Recognition of a PqqD Family Peptide Chaperone by a Nanobody

A surface that mixes greasy, small and charged residues poses a problem of complementarity: a binder must cover the hydrophobic parts without leaving polar groups buried and unpaired. The surface in this case belonged to the HPr-rel-A system PqqD family peptide chaperone of a Gammaproteobacteria bacterium, and the binder was a nanobody. All structures and binding outcomes described here were computed, not measured.

Target sequence: MAGTDLWRANLPGFFHWAVWDDEEEEVFYHQGSGETLLLNPLGAFILKIIGSAEISTEKLVQLAANHFKLPIDQALIDCIEMSLRTFAQKGLIQTHARDYPEFQAG

Starting nanobody: QVQLVESGGGSVQAGGSLRLSCVASGDTSSIDDRGWFRQAPGKEREGVAALSVSDGSTYYADSVKGRFTVSLDNAKNTVYLQMNSLKPEDTALYYCAASDLRLFKSLLAELFDYWGQGTQVTVSA

Computed backbone of the complex, before any changes:
Amino acid sequence: MAGTDLWRANLPGFFHWAVWDDEEEEVFYHQGSGETLLLNPLGAFILKIIGSAEISTEKLVQLAANHFKLPIDQALIDCIEMSLRTFAQKGLIQTHARDYPEFQAG
Amino acid sequence: QVQLVESGGGSVQAGGSLRLSCVASGDTSSIDDRGWFRQAPGKEREGVAALSVSDGSTYYADSVKGRFTVSLDNAKNTVYLQMNSLKPEDTALYYCAASDLRLFKSLLAELFDYWGQGTQVTVSA
């Protein structure tokens, strides 16, 4: 793995959400790009987390599995990675590299 | 691992003040954000206030803005919650929490991995 990449939101202050009571899907709107999406619960969760924190794919998978009470298996990982690629293609999120494990300053 | 211990809870009449403390121990070198959450009976846990250890910025739920102040004493590894002008709706079990993620002014409980046991705050009308 080429380092541990962190996902971050592009202008997370521009993330806006709408939901109706008893609806499972949420409407997302990015104020900067004008992107409007109807998201299933996993997609909404992913964007809310990345809009709130810099986070690795591995940690995001852990949080999603805990939240939805799902096992961490290849199906979940694949779903999350596909969502991340879709959101990145739309310009909502991006990666940047951080220091590798065991790197020492100085 | 990180351990968090709250103190300072109690009973007070509306309009009064309380100061909560949260001492962190263990390996705290990776902690980036520290905060306070609360849970009233029959309600979901909600974020109250937090601060970023790296830049000192603070952020608050709208319901407590102007009344509550979060602060950090790095030397004692202790986070405080000063609660002024208390209202009966502030009655809850208050938890301190910590995250090793870099947060963007977020009070989402799922982003916090470390939790204290809670201290009760009761505000009488």
């Amino acid at each position: 793995m080429a380092g541990t990449d962190l996902w971050r939101a592009n202008l997370p202050g521009f993330f806006h959400w709408a939901v109706w009571d008893d609806e499972e899907e949420e409407v997302f709107y990015h104020q900067g790009s004008g992107e409007t999406l109807l998201l299933n619960p996993l997609g909404a969760f992913i964007l809310k987390i990345i809009g709130s924190a810099e986070i690795s794919t591995e940690k995001l998978v852990q949080l999603a599995a805990n939240h939805f009470k799902l096992p961490i298996d290849q199906a979940l990982i694949d779903c999350i990675e596909m969502s991340l690629r879709t959101f990145a293609q739309k310009g909502l999120i991006q990666t940047h590299a951080r220091d590798y494990p065991e790197f020492q300053a100085g | 691992q990180v351990q968090l211990v709250e103190s300072g809870g109690g009973s007070v009449q509306a309009g009064g003040s309380l100061r909560l403390s949260c001492v962190a121990s263990g390996d705290t070198s990776s902690i980036d954000d520290r905060g306070w959450f609360r849970q009233a009976p029959g309600k979901e846990r909600e974020g109250v206030a937090a601060l970023s250890v790296s830049d000192g910025s603070t952020y608050y739920a709208d319901s407590v803005k102007g009344r509550f102040t979060v602060s950090l004493d790095n030397a004692k590894n202790t986070v405080y919650l000063q609660m002024n002008s208390l209202k009966p709706e502030d009655t809850a079990l208050y938890y301190c929490a910590a995250s090793d993620l870099r947060l963007f002014k977020s009070l989402l409980a799922e982003l916090f991995d470390y939790w204290g046991q809670g201290t009760q705050v009761t505000v009488s009308a």

Residues are numbered sequentially along each chain, without an antibody numbering scheme. Replacements always refer to the nanobody. Each mutant was made from the current lead, initially the starting design, and compared with it. At the outset, the nanobody's CDR3 loop lay across target residues I49 to E54 and reached target K59 and H67.

1. The first mutant combined L101→F and D113→E in CDR3. L101 had rested against target A53 and K59, and D113 had formed a salt bridge with that lysine. The predicted loss was large, and no reliable binding pose emerged. A bulkier ring or a longer acid may have upset the fit around the lysine.

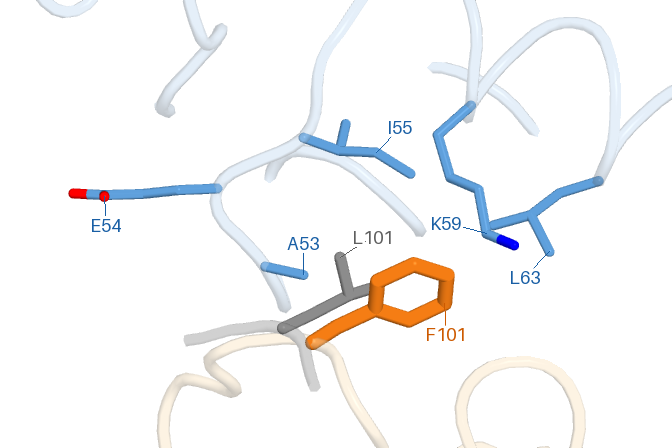
L101→F near target A53, I55 and K59, with the old side chain gray, the new one orange and target residues blue. The close-ups each come from a single predicted structure, whose polar contacts are dashed; the discussion ignores those that don't recur across predictions.

2. Three CDR3 replacements came together: L101→Q, S106→G and L111→F. L101 had touched target A53 and K59, S106 target S52, and L111 target I49, S52 and A53. The modelled interaction became far weaker, with no dependable placement. Added polarity, backbone flexibility or bulk could each have been responsible.

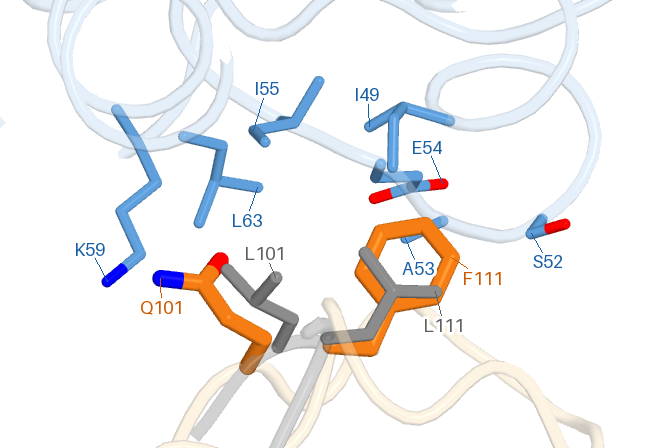
L111→F and L101→Q, overlaid on the lead's pose, near target I49, A53 and K59.

3. R102→Y and F104→V altered CDR3 residues whose backbones were hydrogen-bonded to those of target E54 and S52, respectively. F104 also lay against target S52, A53 and E54. This mutant underperformed in silico. Both backbone bonds survived and Y102 leaned on target E54, but V104 touched only S52, suggesting that valine covered too little surface.

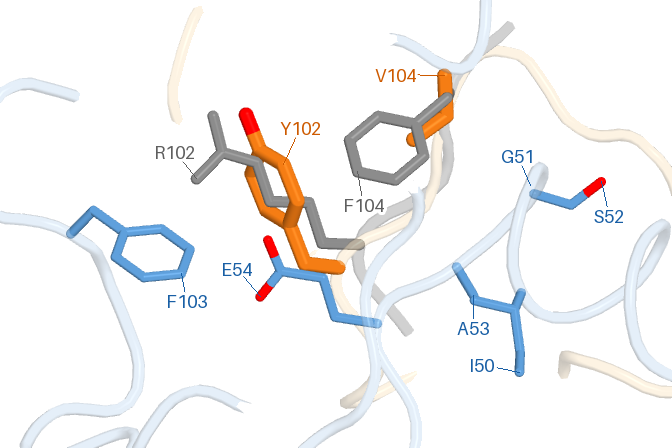
F104→V and R102→Y beside target S52, A53 and E54.

4. E110→T changed a CDR3 residue hydrogen-bonded to target H67, while L111→M changed the leucine over target I49, S52 and A53. The pair was predicted to be very harmful and gave no trustworthy complex. Flexible methionine may have fitted less snugly than branched leucine, though its effect was not isolated.

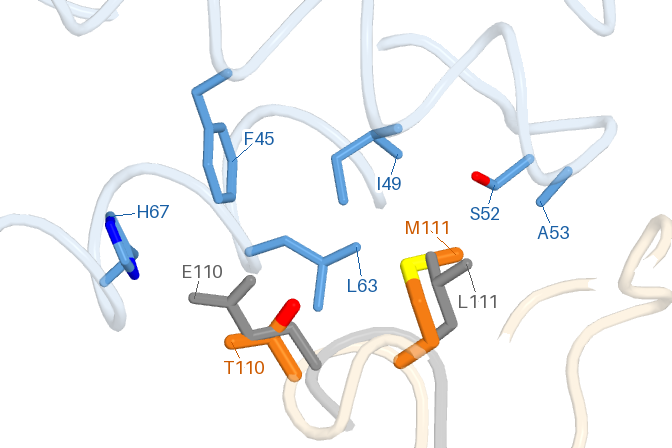
L111→M and E110→T near target I49, A53 and H67.

5. L108→I was paired with E110→I in CDR3. L108 had grazed target I49 and S52, and E110 had bonded to target H67. The combination was predicted to be harmless, but no improvement, and was not kept. I108 brushed target S52, while I110 settled against target F45 and I49. Hydrophobic contact may have compensated for the missing hydrogen bond.

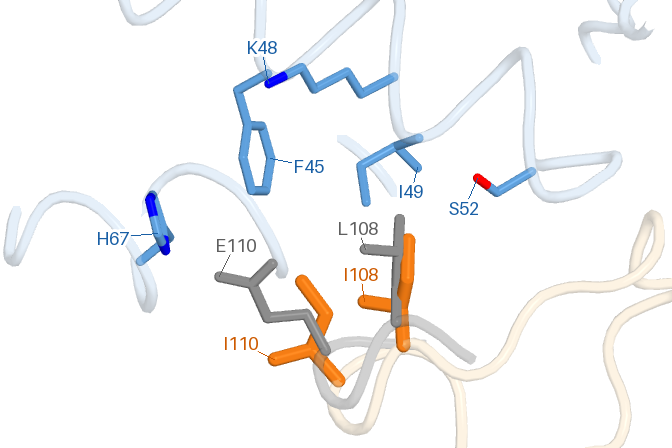
E110→I and L108→I near target F45, I49, S52 and H67.

6. D32→Q in CDR1 accompanied S106→T in CDR3. D32 had no persistent target contact, whereas S106 sat against target S52. The result was a predicted gain, and the mutant became the current lead. Q32 remained unengaged and T106 stayed on target S52, while nanobody F104 traded contact with target A53 and E54 for P12. Threonine's branching may have reshaped the loop slightly, but removal of the charge at position 32 could also have contributed.

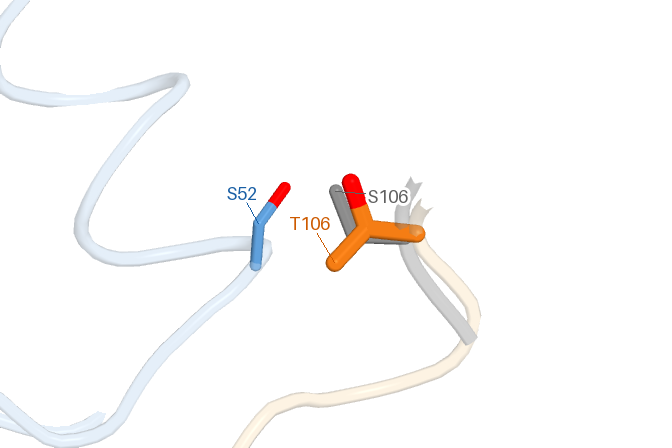
S106→T beside target S52.

7. L101→F, R102→I and L103→V changed consecutive CDR3 residues. L101 had contacted target A53, I55 and K59, R102 had paired with the backbone of target E54, and L103 had covered target A53. The outcome was computed to be strongly unfavorable, without a credible pose. The ring at position 101 was again a suspect, as were the β-branched residues along the hydrogen-bonded backbone.

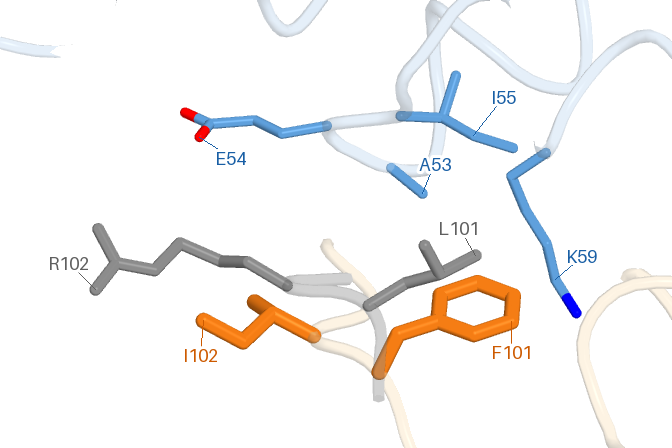
L101→F and R102→I near target A53, E54, I55 and K59.

8. L101→K and D113→S replaced the leucine touching target A53, I55 and K59 and the aspartate paired with K59. A large predicted loss followed, and the binding geometry became uncertain. Removing an acid while adding a positive charge near the target lysine plausibly turned attraction into repulsion.

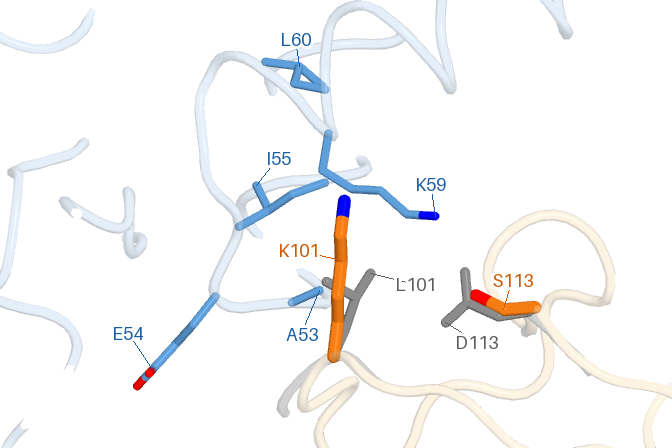
L101→K and D113→S, overlaid on the lead's pose, near target I55 and K59.

9. The next mutant carried L103→Y and E110→N. L103 had lain on target A53, and E110 had rested against and hydrogen-bonded to target H67. It underperformed badly in silico and could not be placed reliably. Since an earlier mutant had tolerated losing the glutamate, crowding by tyrosine seemed the likelier cause.

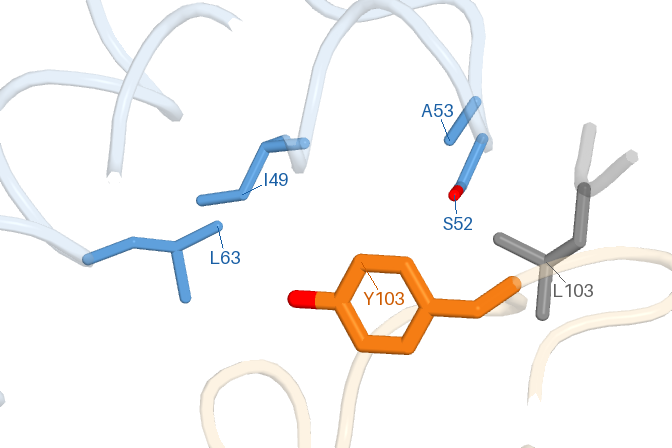
L103→Y near target I49, S52, A53 and L63.

10. R102→N and F104→S revisited the residues paired with the backbones of target E54 and S52; F104 by now also touched target P12. The modelled interaction weakened sharply, leaving no convincing pose. Small polar residues can still form backbone bonds, so lost side-chain coverage was a plausible explanation.

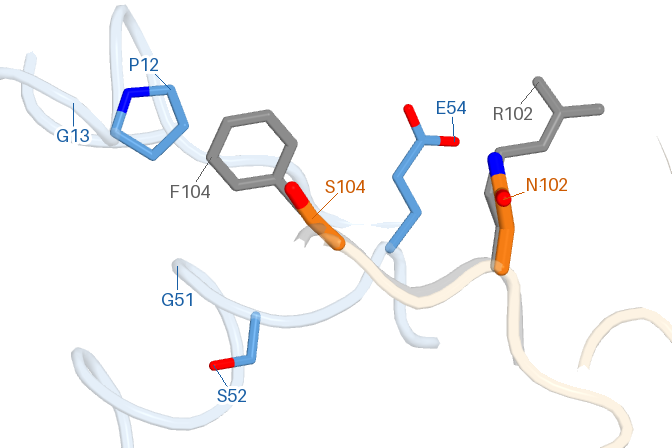
F104→S and R102→N near target P12, S52 and E54.

11. Q32→Y changed a residue with no lasting contact, and R102→K the backbone partner of target E54. The combination was computed to be neutral, and the current lead stayed. Y32 found no steady partner, while K102 retained the backbone bond and lay against target E54. Lysine presumably preserved enough of arginine's length and charge.

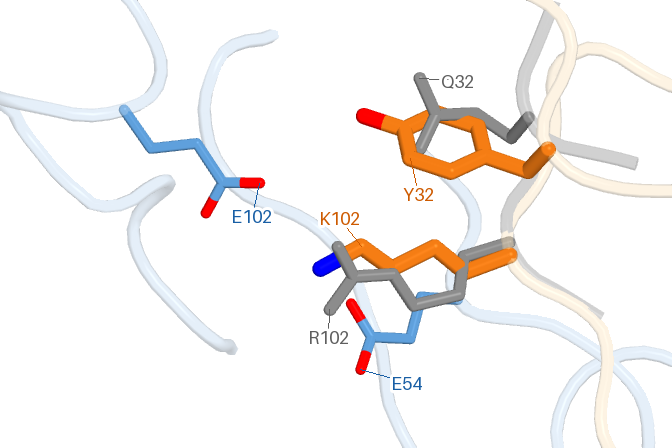
R102→K and Q32→Y with target E54 and E102.

12. S54→R in CDR2 was combined with L108→R. Nanobody S54 had made no steady contact, and L108 had only skimmed target S52. The pair was predicted to be helpful and became the current lead. R54 stayed unengaged, and R108 lightly brushed target F45, K48, I49 and S52. Elsewhere, nanobody E110 lost its bond to target H67, but the target's C-terminal tail was engaged: nanobody S30 met target F103, Q32 met target Y100, and R102 formed a salt bridge with target D99. Added positive charge may have suited this acidic target, although the arginines' own contacts did not explain the gain.

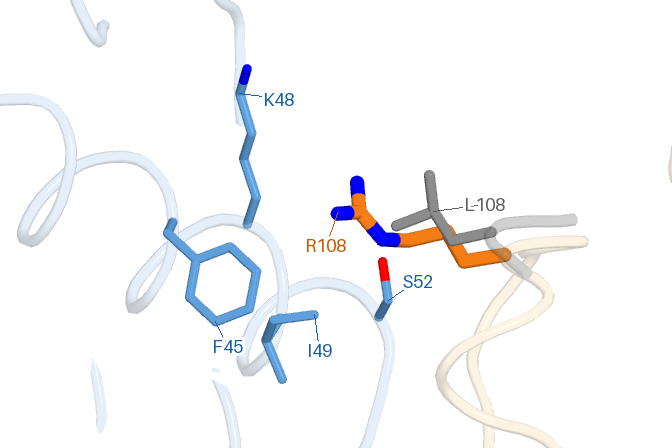
L108→R near target F45, K48, I49 and S52.

13. Q32→G, K105→G and R108→D were introduced together. Q32 had touched target Y100, K105 in CDR3 had no steady partner, and R108 had skirted target F45, K48, I49 and S52. The predicted loss was severe, with no settled binding mode. The glycines may have loosened the loops, and the shift toward negative charge may have repelled the target.

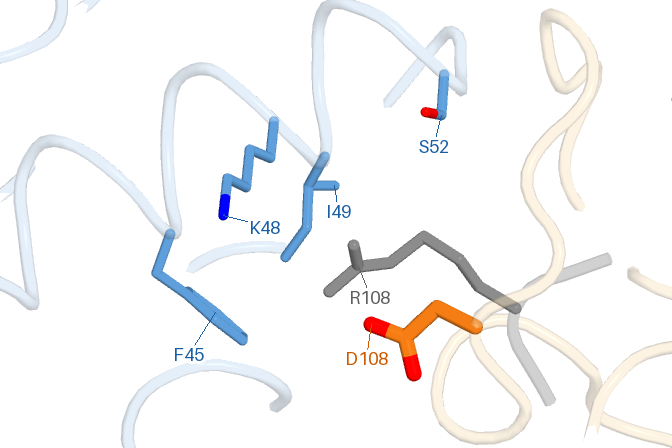
R108→D near target F45, K48, I49 and S52.

14. F104→Y, E110→D and Y114→I all lay in CDR3. F104 had touched target P12 and G13 and bonded to the S52 backbone; E110 had grazed target I49 and L63, and Y114 target F103. This mutant outperformed the current lead in silico and replaced it. Y104 kept the P12 contact and backbone bond, D110 remained peripheral, and I114 made firmer contact with target F103. Nanobody I31 also met that ring, and S30 touched target P101 and hydrogen-bonded to the target E102 backbone, although L101 left target A53. Closer enclosure of the tail probably helped, but no single replacement could be credited.

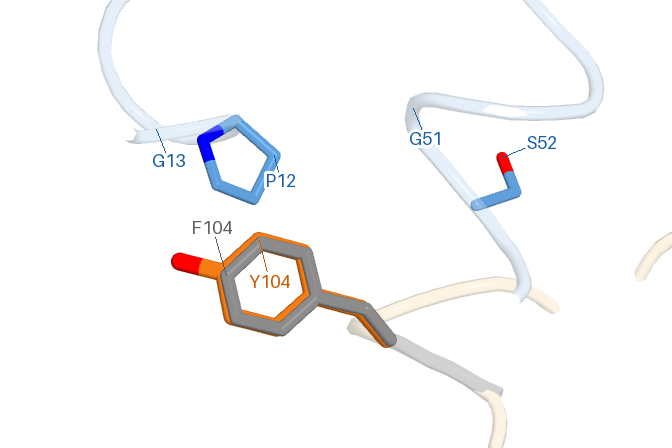
F104→Y near target P12, G13, G51 and S52.

15. D110→I and L111→E exchanged the characters of adjacent residues. D110 had skimmed target F45, I49 and L63, while L111 had covered target I49 and A53. The exchange was computed to be highly unfavorable and yielded no reliable pose. Isoleucine had been tolerated at position 110 before, pointing to the cost of putting a carboxylate on the hydrophobic patch.

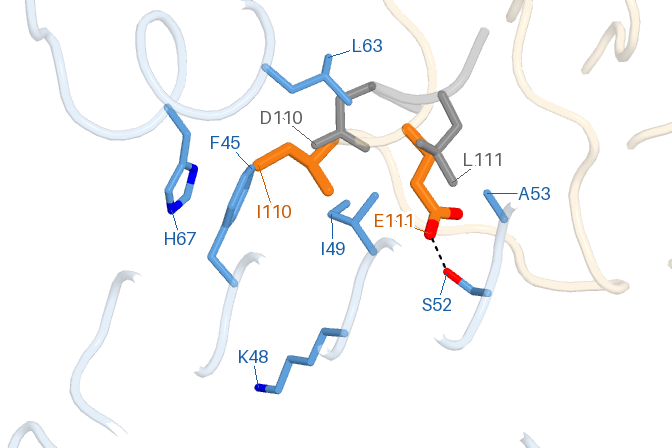
L111→E and D110→I near target F45, I49, A53 and L63.

16. D100→W in CDR3 accompanied R108→M. D100 had formed a salt bridge and a backbone hydrogen bond with target R98, lain against target E102 and F103, and bonded to the latter's backbone. R108 by now rested on target I49. The modelled interaction got weaker. M108 still touched target I49, but W100 retained only target F103, and nanobody V2 and S30 lost contacts with the tail. Tryptophan apparently could not substitute for the aspartate's polar network.

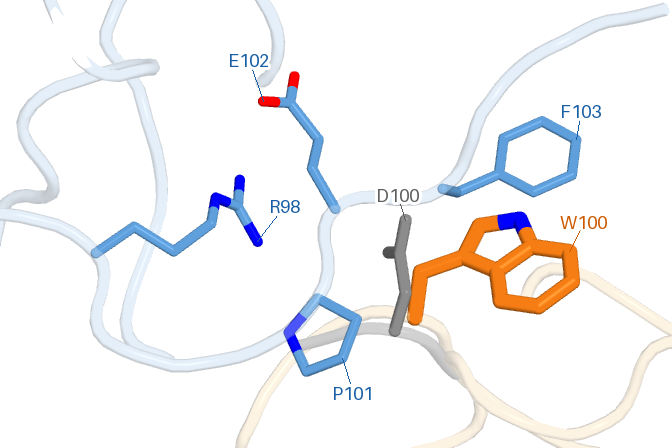
D100→W near target R98, P101, E102 and F103.

17. I31→F in CDR1 was paired with L103→N. I31 had contacted target F103, and nanobody L103 target A53. The pair was predicted to be very harmful, with no well-defined complex. Asparagine may have been too polar for the alanine surface, or the new ring may have crowded the tail.

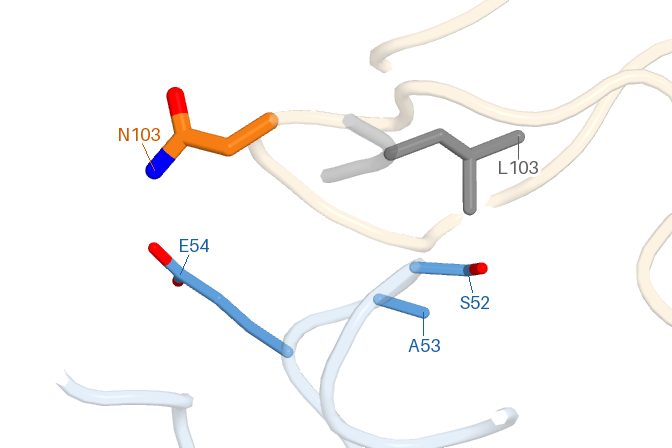
L103→N, overlaid on the lead's pose, near target S52, A53 and E54.

Mutant 14 was the best design overall, carrying D32→Q, S54→R, F104→Y, S106→T, L108→R, E110→D and Y114→I. Its predicted gain over the starting nanobody was large, and its interface was modelled with confidence.

Final nanobody: QVQLVESGGGSVQAGGSLRLSCVASGDTSSIQDRGWFRQAPGKEREGVAALSVRDGSTYYADSVKGRFTVSLDNAKNTVYLQMNSLKPEDTALYYCAASDLRLYKTLRADLFDIWGQGTQVTVSA

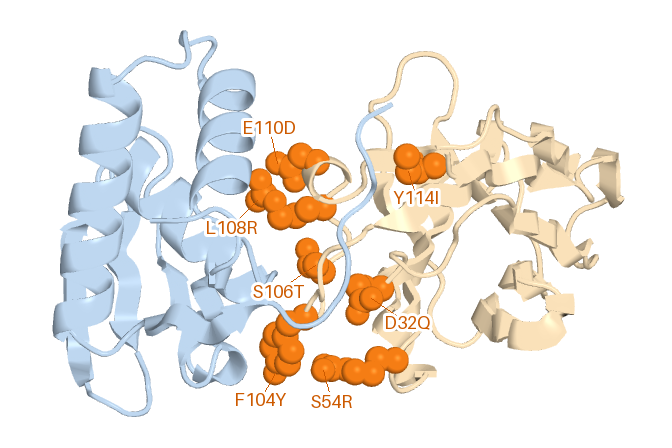
The final complex, with the target pale blue, the nanobody pale orange and side chains that differ from the start as orange spheres.

The predictions favored a CDR3 that paired its backbone with target S52 and E54 and kept leucines at nanobody positions 101, 103 and 111 against target I55, A53 and I49. They also favored an aromatic ring at 104 toward target P12, a long basic residue at 102 near target E54 and D99, and aspartates at 100 and 113 opposite target R98 and K59. In the tail, target F103 was best accommodated among nanobody V2, I31 and I114, with S30 bonding to the neighboring backbone. Nanobody positions 32, 108 and 110 tolerated more variety. Because replacements always came in groups, the cautions apply to combinations: the predictions disfavored those that resized or added polarity to the three leucines, shrank the ring at 104, introduced loop glycines or disturbed the two aspartates.